# Nanobody variants against a Bacteroidota 4'-phosphopantetheinyl transferase domain

A tryptophan on a helix, amid hydrophobic and charged side chains, marked the site on this target, a 4'-phosphopantetheinyl transferase domain-containing protein from Bacteroidota. All structures and changes in binding described here were predicted, not measured.

Target sequence: MLIRKDYFDNGSLMGIWKMDESIDELLKLFPPSIRSEADNYINSIGSKRRVIEWLSTRIMLFELLGEIKIIQNHEDGKPYLADNSYHISISHTKDHAAILLNKVYPVGIDIEIKSDRVEKLAYKFISENEYIDPEKKILHQLLHWSAKECMFKLINAQGIDFKKHLFIHKFTPSQNGIITATEYRTKETRTYNLHYEIHPEYVLTWVVDTLKN

Starting nanobody (VHH): EVQLVESGGGLVQPGGSLRLSCAASGFTFDLDDIIGWVRRAPGKGEELVARIIFIVDYTSYADSVKGRFTISADISKNTAYLQMNSLRVEDTAVYYCAKTDDSDFWSDDYFDYWGQGTLVTVSS

Co-folded model of the target and the binder:
Amino acid sequence: MLIRKDYFDNGSLMGIWKMDESIDELLKLFPPSIRSEADNYINSIGSKRRVIEWLSTRIMLFELLGEIKIIQNHEDGKPYLADNSYHISISHTKDHAAILLNKVYPVGIDIEIKSDRVEKLAYKFISENEYIDPEKKILHQLLHWSAKECMFKLINAQGIDFKKHLFIHKFTPSQNGIITATEYRTKETRTYNLHYEIHPEYVLTWVVDTLKN
Amino acid sequence: EVQLVESGGGLVQPGGSLRLSCAASGFTFDLDDIIGWVRRAPGKGEELVARIIFIVDYTSYADSVKGRFTISADISKNTAYLQMNSLRVEDTAVYYCAKTDDSDFWSDDYFDYWGQGTLVTVSS
């Protein structure tokens, strides 16, 4: 069910969906005019979790925009709308789906469950020059990951290395705030300001690329 | 149709080598994907022998195969590989390619997509 719908001053529209529905419940919510496409997708996919995610994101997109939009994927898996009416970014956990839309600017969104598993991989994506608060270590590492995922979704470049090419400037985690980050993969060497929120079940990061490409 | 298709299994002598392939069809591997090789030997449960996380180039191995097996992938060919060297009789199993999407990066509970498996027999 849609638990959040926010408009921002930069023209962005965000939705958060709590995925509590069964496949049958989601099919009842699905727009009738494209129901045959949903049935075809379900028959082609063996994963119940992927079906729930696929249906939930499309239902949420319809509820956000009030009209049917077709989501397609580039070869690298990044989503786009077939009619190019909005820039879109999609992220999900096992329990939540997130969409960010903007008519003008490219966008990135990332939602992550709170997990201590990030600690074992932190050395692969956090450099020794990046600050981690020792009292909030695991949460701060997860925010680094989530911010770098948002940047990765914006950057159309091959061979991005999260540790080498993406740098999170020093910050101390709070319930919400801004993460400043710089990419060193493109010739522009862009700096982004990402928003973040810490929720009981997940962290959320997002970015709107007002620097334009 | 979304499919994972394994190949490269067969009969090999102890100390030999095999290279397993896992080709995806009906979809393209995403940089956020996690690919694993899981084996089932007679009388034993499932063992995750190798895992690769594409976006951070992270690989991990079961202790039983470390130093002998290497997982790799070629995203441009939509294929993952398991190079198996210095094979032992204990490596005899059906080997499955498995995948999960980026929604579960920090949850490693299971794989969503499974191939049909390829038999590897190590025998003199």
């Amino acid at each position: 069910m849609l638990i959040r719908k926010d408009y921002f001053d930069n023209g962005s529209l965000m939705g958060i969906w709590k995925m509590d529905e069964s496949i049958d419940e989601l099919l009842k919510l699905f727009p009738p005019s494209i129901r045959s496409e949903a049935d075809n997708y379900i028959n082609s996919i063996g994963s119940k979790r992927r079906v729930i995610e696929w249906l939930s994101t499309r239902i949420m997109l319809f509820e956000l925009l009030g009209e049917i939009k077709i989501i397609q994927n580039h070869e690298d898996g990044k989503p786009y709308l077939a009619d190019n009416s909005y820039h879109i970014s999609i992220s999900h956990t096992k329990d939540h789906a997130a969409i960010l839309l903007n008519k003008v600017y490219p966008v990135g969104i990332d939602i992550e469950i709170k997990s201590d598993r990030v600690e074992k991989l932190a050395y692969k994506f956090i450099s020794e020059n990046e600050y981690i608060d020792p009292e909030k270590k695991i949460l701060h590492q997860l925010l680094h990951w989530s911010a770098k995922e948002c940047m990765f979704k914006l950057i159309n470049a091959q061979g991005i290395d999260f540790k080498k090419h993406l740098f999170i400037h020093k910050f101390t985690p709070s319930q919400n705030g801004i993460i400043t980050a710089t990419e060193y993969r493109t010739k522009e060497t862009r700096t982004y300001n990402l928003h973040y929120e810490i929720h009981p079940e997940y962290v959320l990061t997002w970015v709107v690329d007002t620097l334009k490409n | 149709e979304v499919q994972l298709v394994e190949s490269g299994g067969g009969l090999v002598q102890p100390g030999g080598s095999l290279r397993l392939s896992c080709a995806a069809s009906g979809f393209t591997f995403d940089l956020d994907d996690i690919i694993g090789w899981v084996r089932r030997a007679p009388g034993k449960g499932e063992e995750l022998v190798a895992r690769i996380i594409f976006i951070v180039d992270y690989t991990s191995y079961a202790d039983s195969v470390k130093g002998r097996f290497t997982i790799s992938a070629d995203i441009s060919k939509n294929t993952a590989y398991l190079q198996m060297n210095s094979l032992r009789v204990e490596d005899t199993a059906v080997y499955y390619c498995a995948k999960t999407d980026d929604s579960d990066f920090w949850s490693d509970d299971y794989f969503d997509y499974w191939g049909q498996g390829t038999l590897v027999t190590v025998s003199s």

Numbering runs sequentially along each chain, not by an antibody scheme. At the start, the binder's CDR2 and CDR3 loops met at that tryptophan, target Trp145, and CDR3 also reached target Arg49, Arg50 and Arg117. Each variant was made from, and compared with, the best design so far, called the parent.

(1) With Ile55 to Asn in CDR2, the modelled complex seemed far more loosely bound. The isoleucine had rested against target Trp145, Phe152 and Phe162, whereas the variant could not be placed reliably. A short polar amide probably made a poor partner for these aromatic rings.

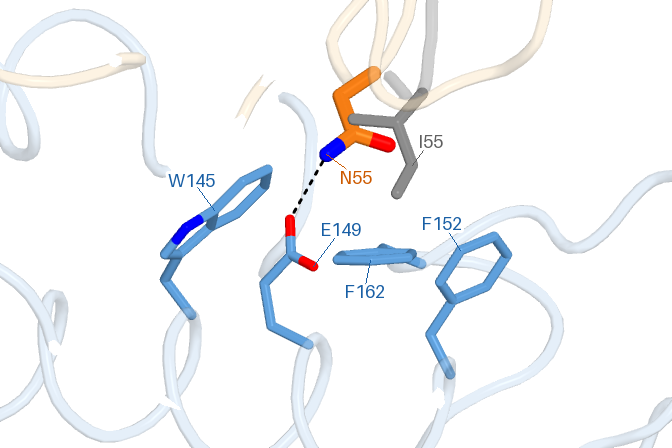
Ile55 to Asn near target Trp145, Phe152 and Phe162, with the old side chain gray, the new one orange and target residues blue. Only one of the repeated predictions is pictured each time, with dashes for its possible hydrogen bonds; only those that persist from model to model count as bonds in the text.

(2) For Asp101 to Gly in CDR3, predicted affinity sank below the parent's. The aspartate had formed a salt bridge with target Arg50. No dependable pose emerged, but glycine both removed that charge and may have made the loop too flexible.

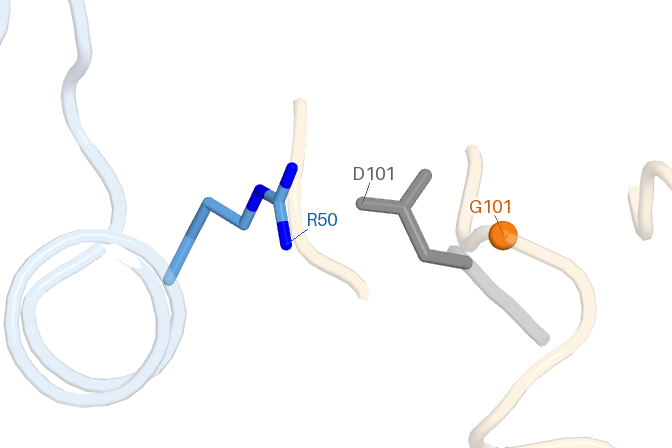
Asp101 to Gly, with target Arg50.

(3) Tyr110 to Glu in CDR3 was predicted to leave binding unchanged. The tyrosine had lain against target Arg49, which the glutamate only grazed. Binder Asp112 gained a salt bridge to that arginine, perhaps offsetting the lost packing. The edit was not kept.

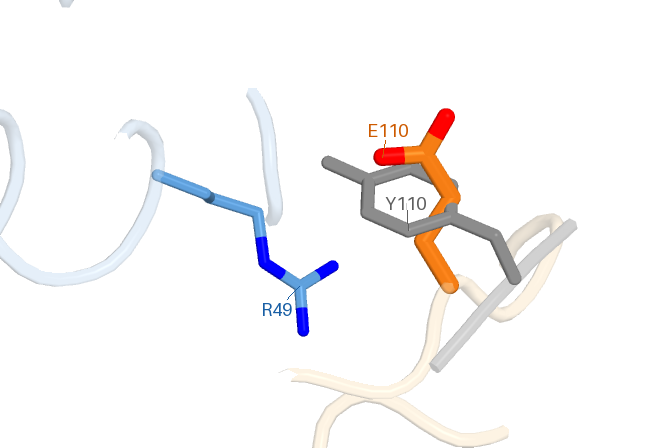
Tyr110 to Glu, with target Arg49.

(4) With Asp112 to Phe in CDR3, the computed complex seemed more loosely bound. The aspartate had made a hydrogen bond to target Ser47 and a salt bridge to target Arg50. A phenyl ring can supply neither, which likely explained the decline, although the variant's placement was uncertain.

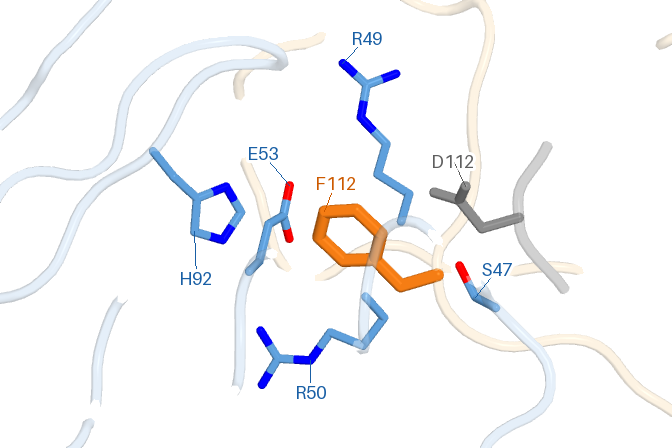
Asp112 to Phe, with target Ser47, Arg49 and Arg50.

(5) The Ser107 to Met variant's predicted affinity stayed about level with the parent's. This CDR3 serine had only brushed target Ile113 and Arg117. Methionine reached target Arg49, Thr93 and Lys94 and made a backbone hydrogen bond to Arg117, while binder Val56 picked up target Phe125. However, binder Trp106 lost its backbone bond to target Ser115, and binder Tyr113 left target Ile45. The gains and losses may have cancelled, and serine stayed.

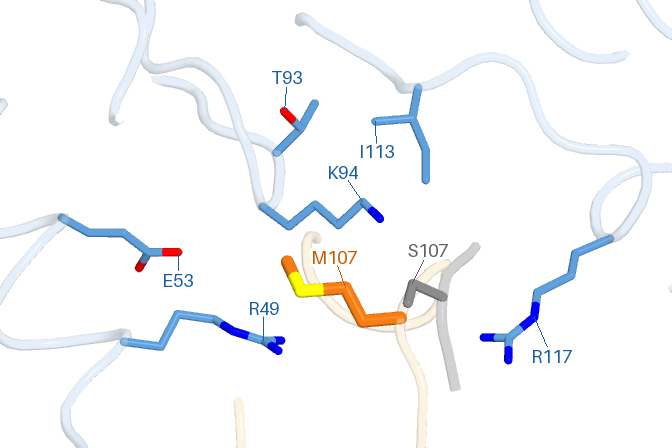
Ser107 to Met, with target Arg49, Thr93, Lys94 and Arg117.

(6) Tyr58 to Leu in CDR2 was predicted to weaken binding greatly. The tyrosine had leaned on target Leu121 and Lys124, and the variant had no trustworthy pose. Hydrophobicity alone apparently could not replace the broad ring and its polar tip.

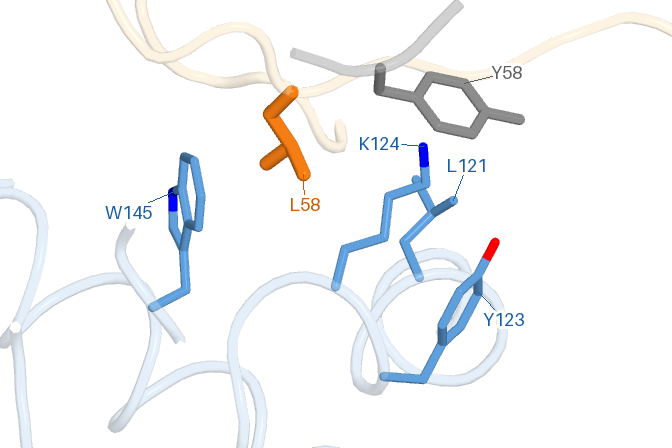
Tyr58 to Leu, with target Leu121, Tyr123 and Lys124.

(7) With Ile53 to Met in CDR2, the modelled complex seemed much more loosely bound. The isoleucine had scarcely reached target Leu121 and the variant's position was unresolved, so contacts did not explain the loss. The branched side chain may have supported the loop's shape.

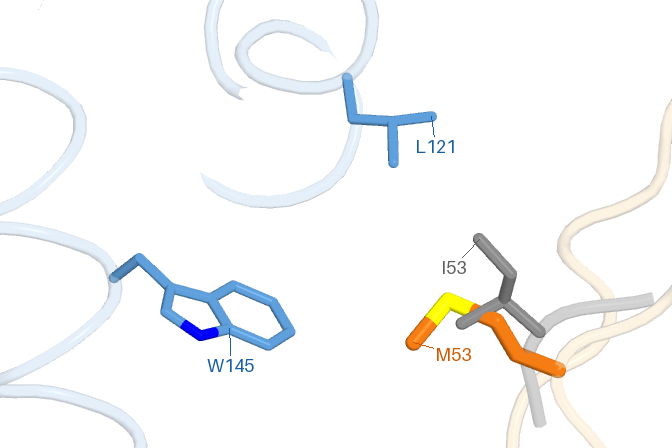
Ile53 to Met, laid onto the parent's pose, with target Leu121 and Trp145.

(8) The Trp106 to Phe variant's predicted affinity rose above the parent's. In CDR3, the smaller ring still nestled among target Glu112, Arg117, Val118, Leu142 and Trp145, and the backbone bond to target Ser115 survived. It gave up the hydrogen bond to target Glu112 and contact with target Leu121 and Phe125. Meanwhile, binder Val56 gained target Phe162, and binder Tyr58 gained target Lys120 and Tyr123, suggesting that less bulk here let CDR2 settle more closely. This variant became the parent.

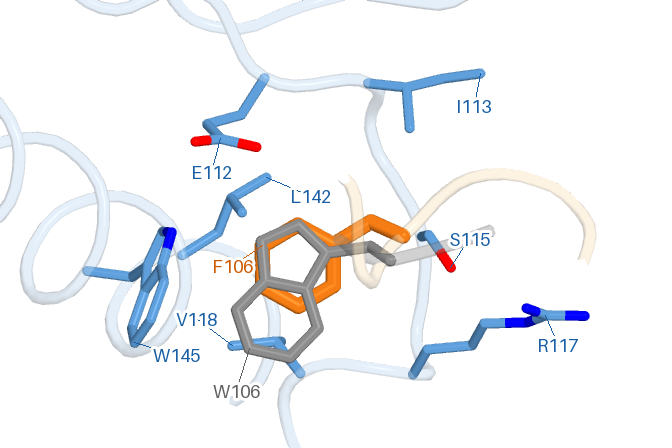
Trp106 to Phe, with target Glu112, Arg117, Val118, Leu142 and Trp145.

(9) Leu31 to Ile in CDR1 was predicted to make little difference to binding. In this parent the leucine only skimmed target Phe152, while isoleucine met the ring more fully. The two similar side chains appeared interchangeable, and leucine was retained.

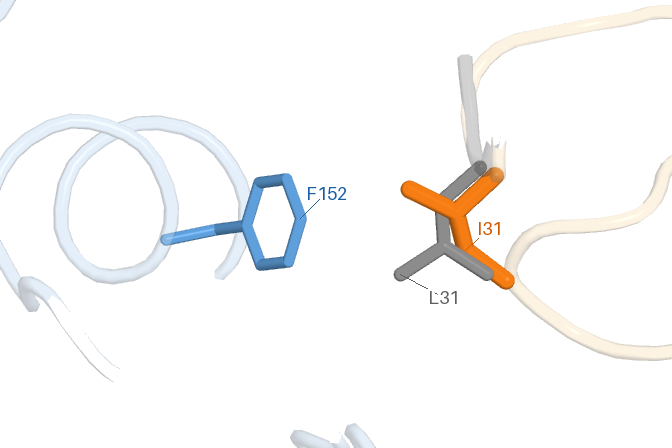
Leu31 to Ile, with target Phe152.

(10) With Thr100 to Tyr in CDR3, the computed complex seemed less tightly bound. The threonine had made marginal contact with target Arg50, and tyrosine found no steady partner. Binder Asp109 also lost its salt bridge to target Arg117, so the large ring may have disturbed the loop.

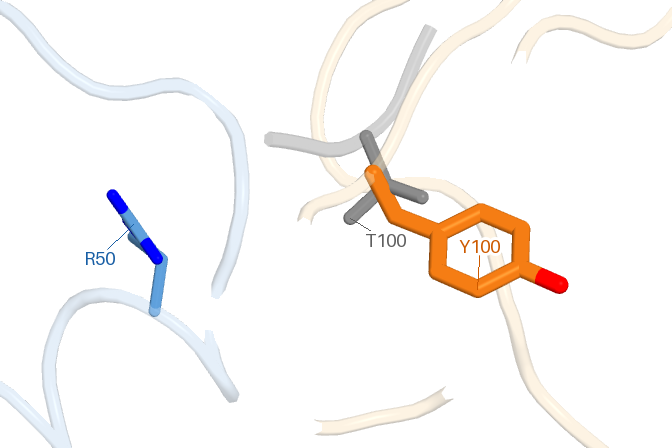
Thr100 to Tyr, with target Arg50.

(11) For Val56 to Glu in CDR2, predicted affinity fell far below the parent's. The valine had been tucked against target Lys124, Trp145 and Phe162. The variant gave no reliable pose, but burying a carboxylate beside two aromatic rings was probably costly, even with a lysine nearby.

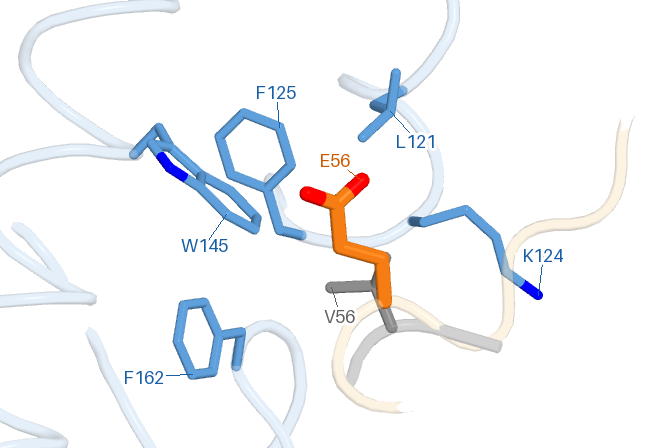
Val56 to Glu, laid onto the parent's pose, with target Lys124, Trp145 and Phe162.

(12) Tyr58 to Glu was predicted to weaken binding. The tyrosine now spanned target Lys120, Leu121, Tyr123 and Lys124. Glutamate kept Leu121 and Lys124 and hydrogen-bonded to Tyr123, but it lost Lys120, and binder Val56 parted from target Phe162. The new bond apparently did not make up for the ring's coverage of this helix.

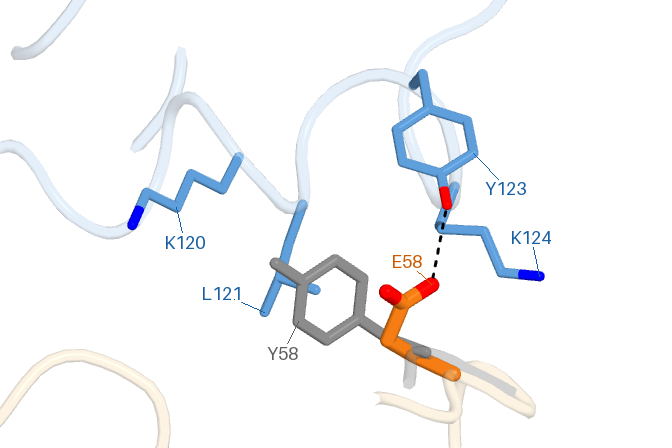
Tyr58 to Glu, with target Lys120, Leu121, Tyr123 and Lys124.

(13) With Ile55 to Arg, the modelled complex seemed more tightly bound. In the parent, isoleucine touched target Phe152 and Phe162. Arginine kept both, added target Trp145 and formed a salt bridge with target Glu149. Its long hydrocarbon stem could plausibly cover the rings while carrying the polar end clear of them, as the shorter asparagine could not. The edit was carried forward alongside Phe106.

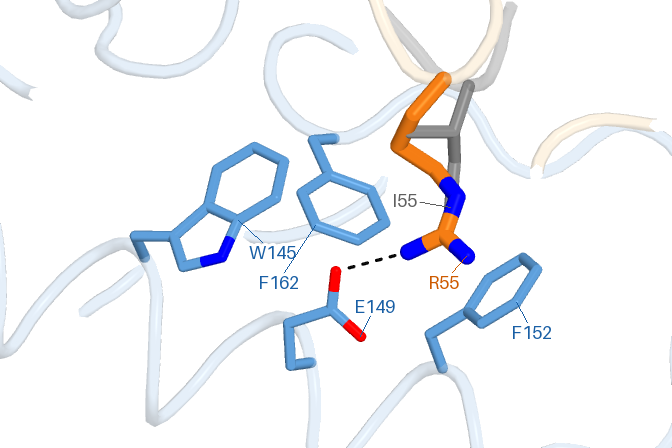
Ile55 to Arg, with target Trp145, Glu149, Phe152 and Phe162.

(14) The Arg55 to Pro variant's predicted affinity sank far below the parent's. Of arginine's four target partners, proline kept only Phe162. Binder Leu31 gained target Asp76, but binder Asp32 came near the like-charged target Glu149, and CDR3 lost contacts with target Ser47, Arg49 and Arg50. Such scattered changes suggested that proline's constrained backbone altered how the whole binder sat.

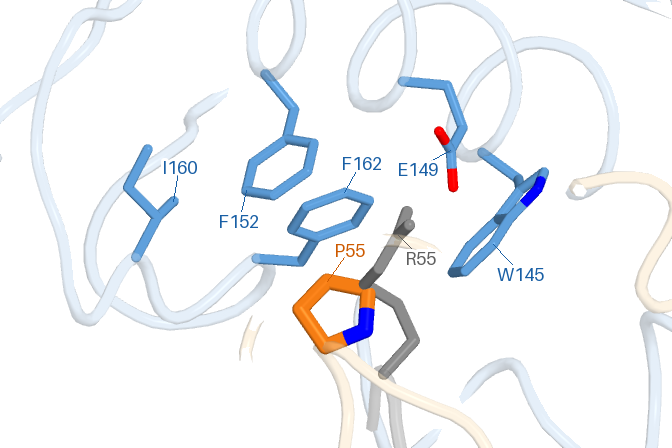
Arg55 to Pro, with target Trp145, Glu149, Phe152 and Phe162.

(15) Tyr58 to Leu, now on the parent carrying Arg55 and Phe106, was again predicted to weaken binding greatly. Leucine held only target Lys124 out of the tyrosine's four partners. Binder Arg55 lost target Trp145, binder Asp102 lost its salt bridge to target Arg50, and binder Asp102 and Asp104 approached acidic target residues. The ring probably helped to seat both loops.

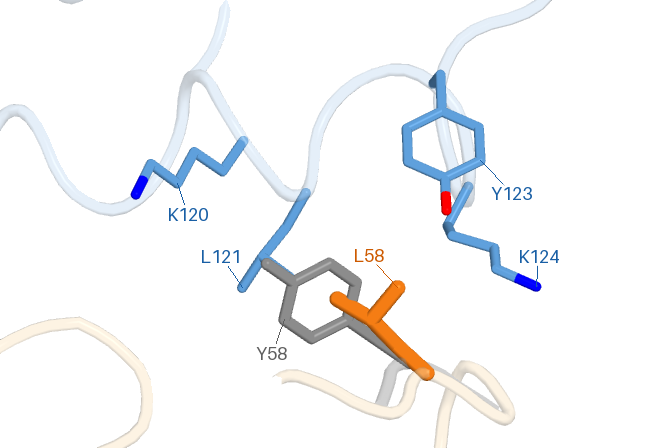
Tyr58 to Leu, with target Lys120, Leu121, Tyr123 and Lys124.

(16) With Arg55 to Glu, the computed complex seemed about as tightly bound. Glutamate rested only on target Phe162 and faced target Glu149 with a like charge. In CDR3, Asp102 lost target Arg50, Asp104 gained target Arg49, and several pairings between acids shifted. These contacts did not explain the level result, which cautioned against crediting arginine's advantage to its salt bridge alone. Arg55 stayed.

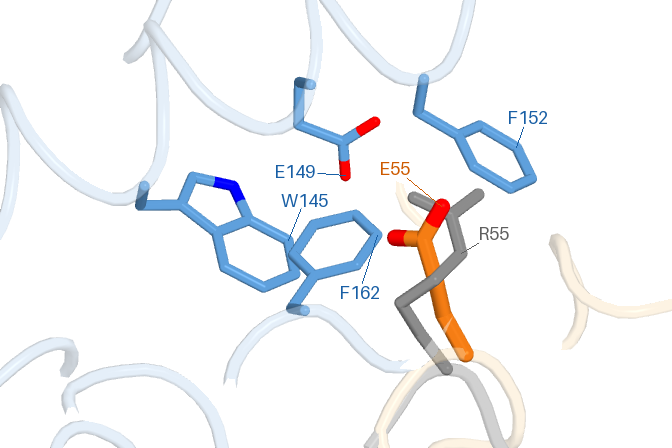
Arg55 to Glu, with target Trp145, Glu149, Phe152 and Phe162.

(17) For Asp102 to Arg in CDR3, predicted affinity rose above the parent's. The aspartate had paired with target Arg50 but lay near target Glu53. Arginine instead formed salt bridges with target Asp110, Glu112 and Glu149, despite the nearby target Lys153. Binder Asp104 took over the bridge to target Arg50, nearing Glu53 and losing a hydrogen bond to the target's Lys94 backbone. Binder Phe105 traded contact with target Trp145 for a backbone bond to target Arg117. Engaging the acidic cluster while Arg50 stayed paired probably accounted for the gain, and the edit was kept.

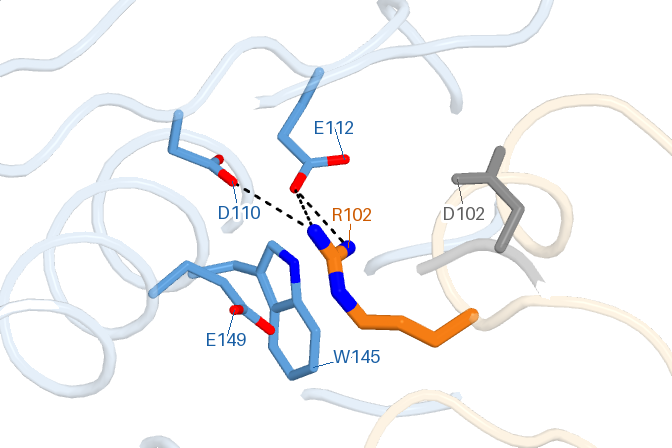
Asp102 to Arg, with the old binder laid onto the new pose, near target Asp110, Glu112 and Glu149.

The best design overall combined Trp106 to Phe, Ile55 to Arg and Asp102 to Arg. It was predicted to bind far better than the start, with a confidently modelled interface.

Final nanobody: EVQLVESGGGLVQPGGSLRLSCAASGFTFDLDDIIGWVRRAPGKGEELVARIIFRVDYTSYADSVKGRFTISADISKNTAYLQMNSLRVEDTAVYYCAKTDRSDFFSDDYFDYWGQGTLVTVSS

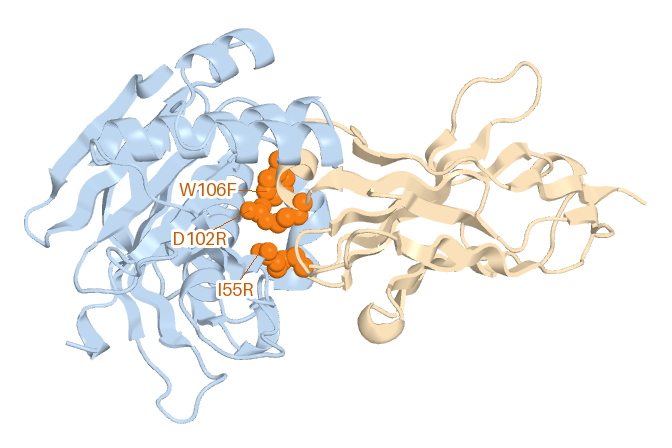
The final complex, with the target pale blue, the binder pale orange and side chains that differ from the start as orange spheres.

In CDR2, the predictions favored covering the target's aromatic patch and neighboring helix. That meant tyrosine at binder position 58 across target Lys120 to Lys124, a small hydrophobic valine at 56, and isoleucine at 53. At binder position 55, arginine was favored over isoleucine beside target Trp145, Phe152 and Phe162, although glutamate did about as well, so positive charge did not appear essential.

In CDR3, they favored phenylalanine over tryptophan at 106, arginine at 102 facing the target's acidic cluster, and retaining the aspartates at 101 and 112, both originally paired with target Arg50. Binder positions 31, 107 and 110 each tolerated the one edit tried, without benefit. The predictions argued against asparagine or proline at 55, an acid at 56, leucine or glutamate at 58, methionine at 53, glycine at 101, and bulky rings at 100 or 112.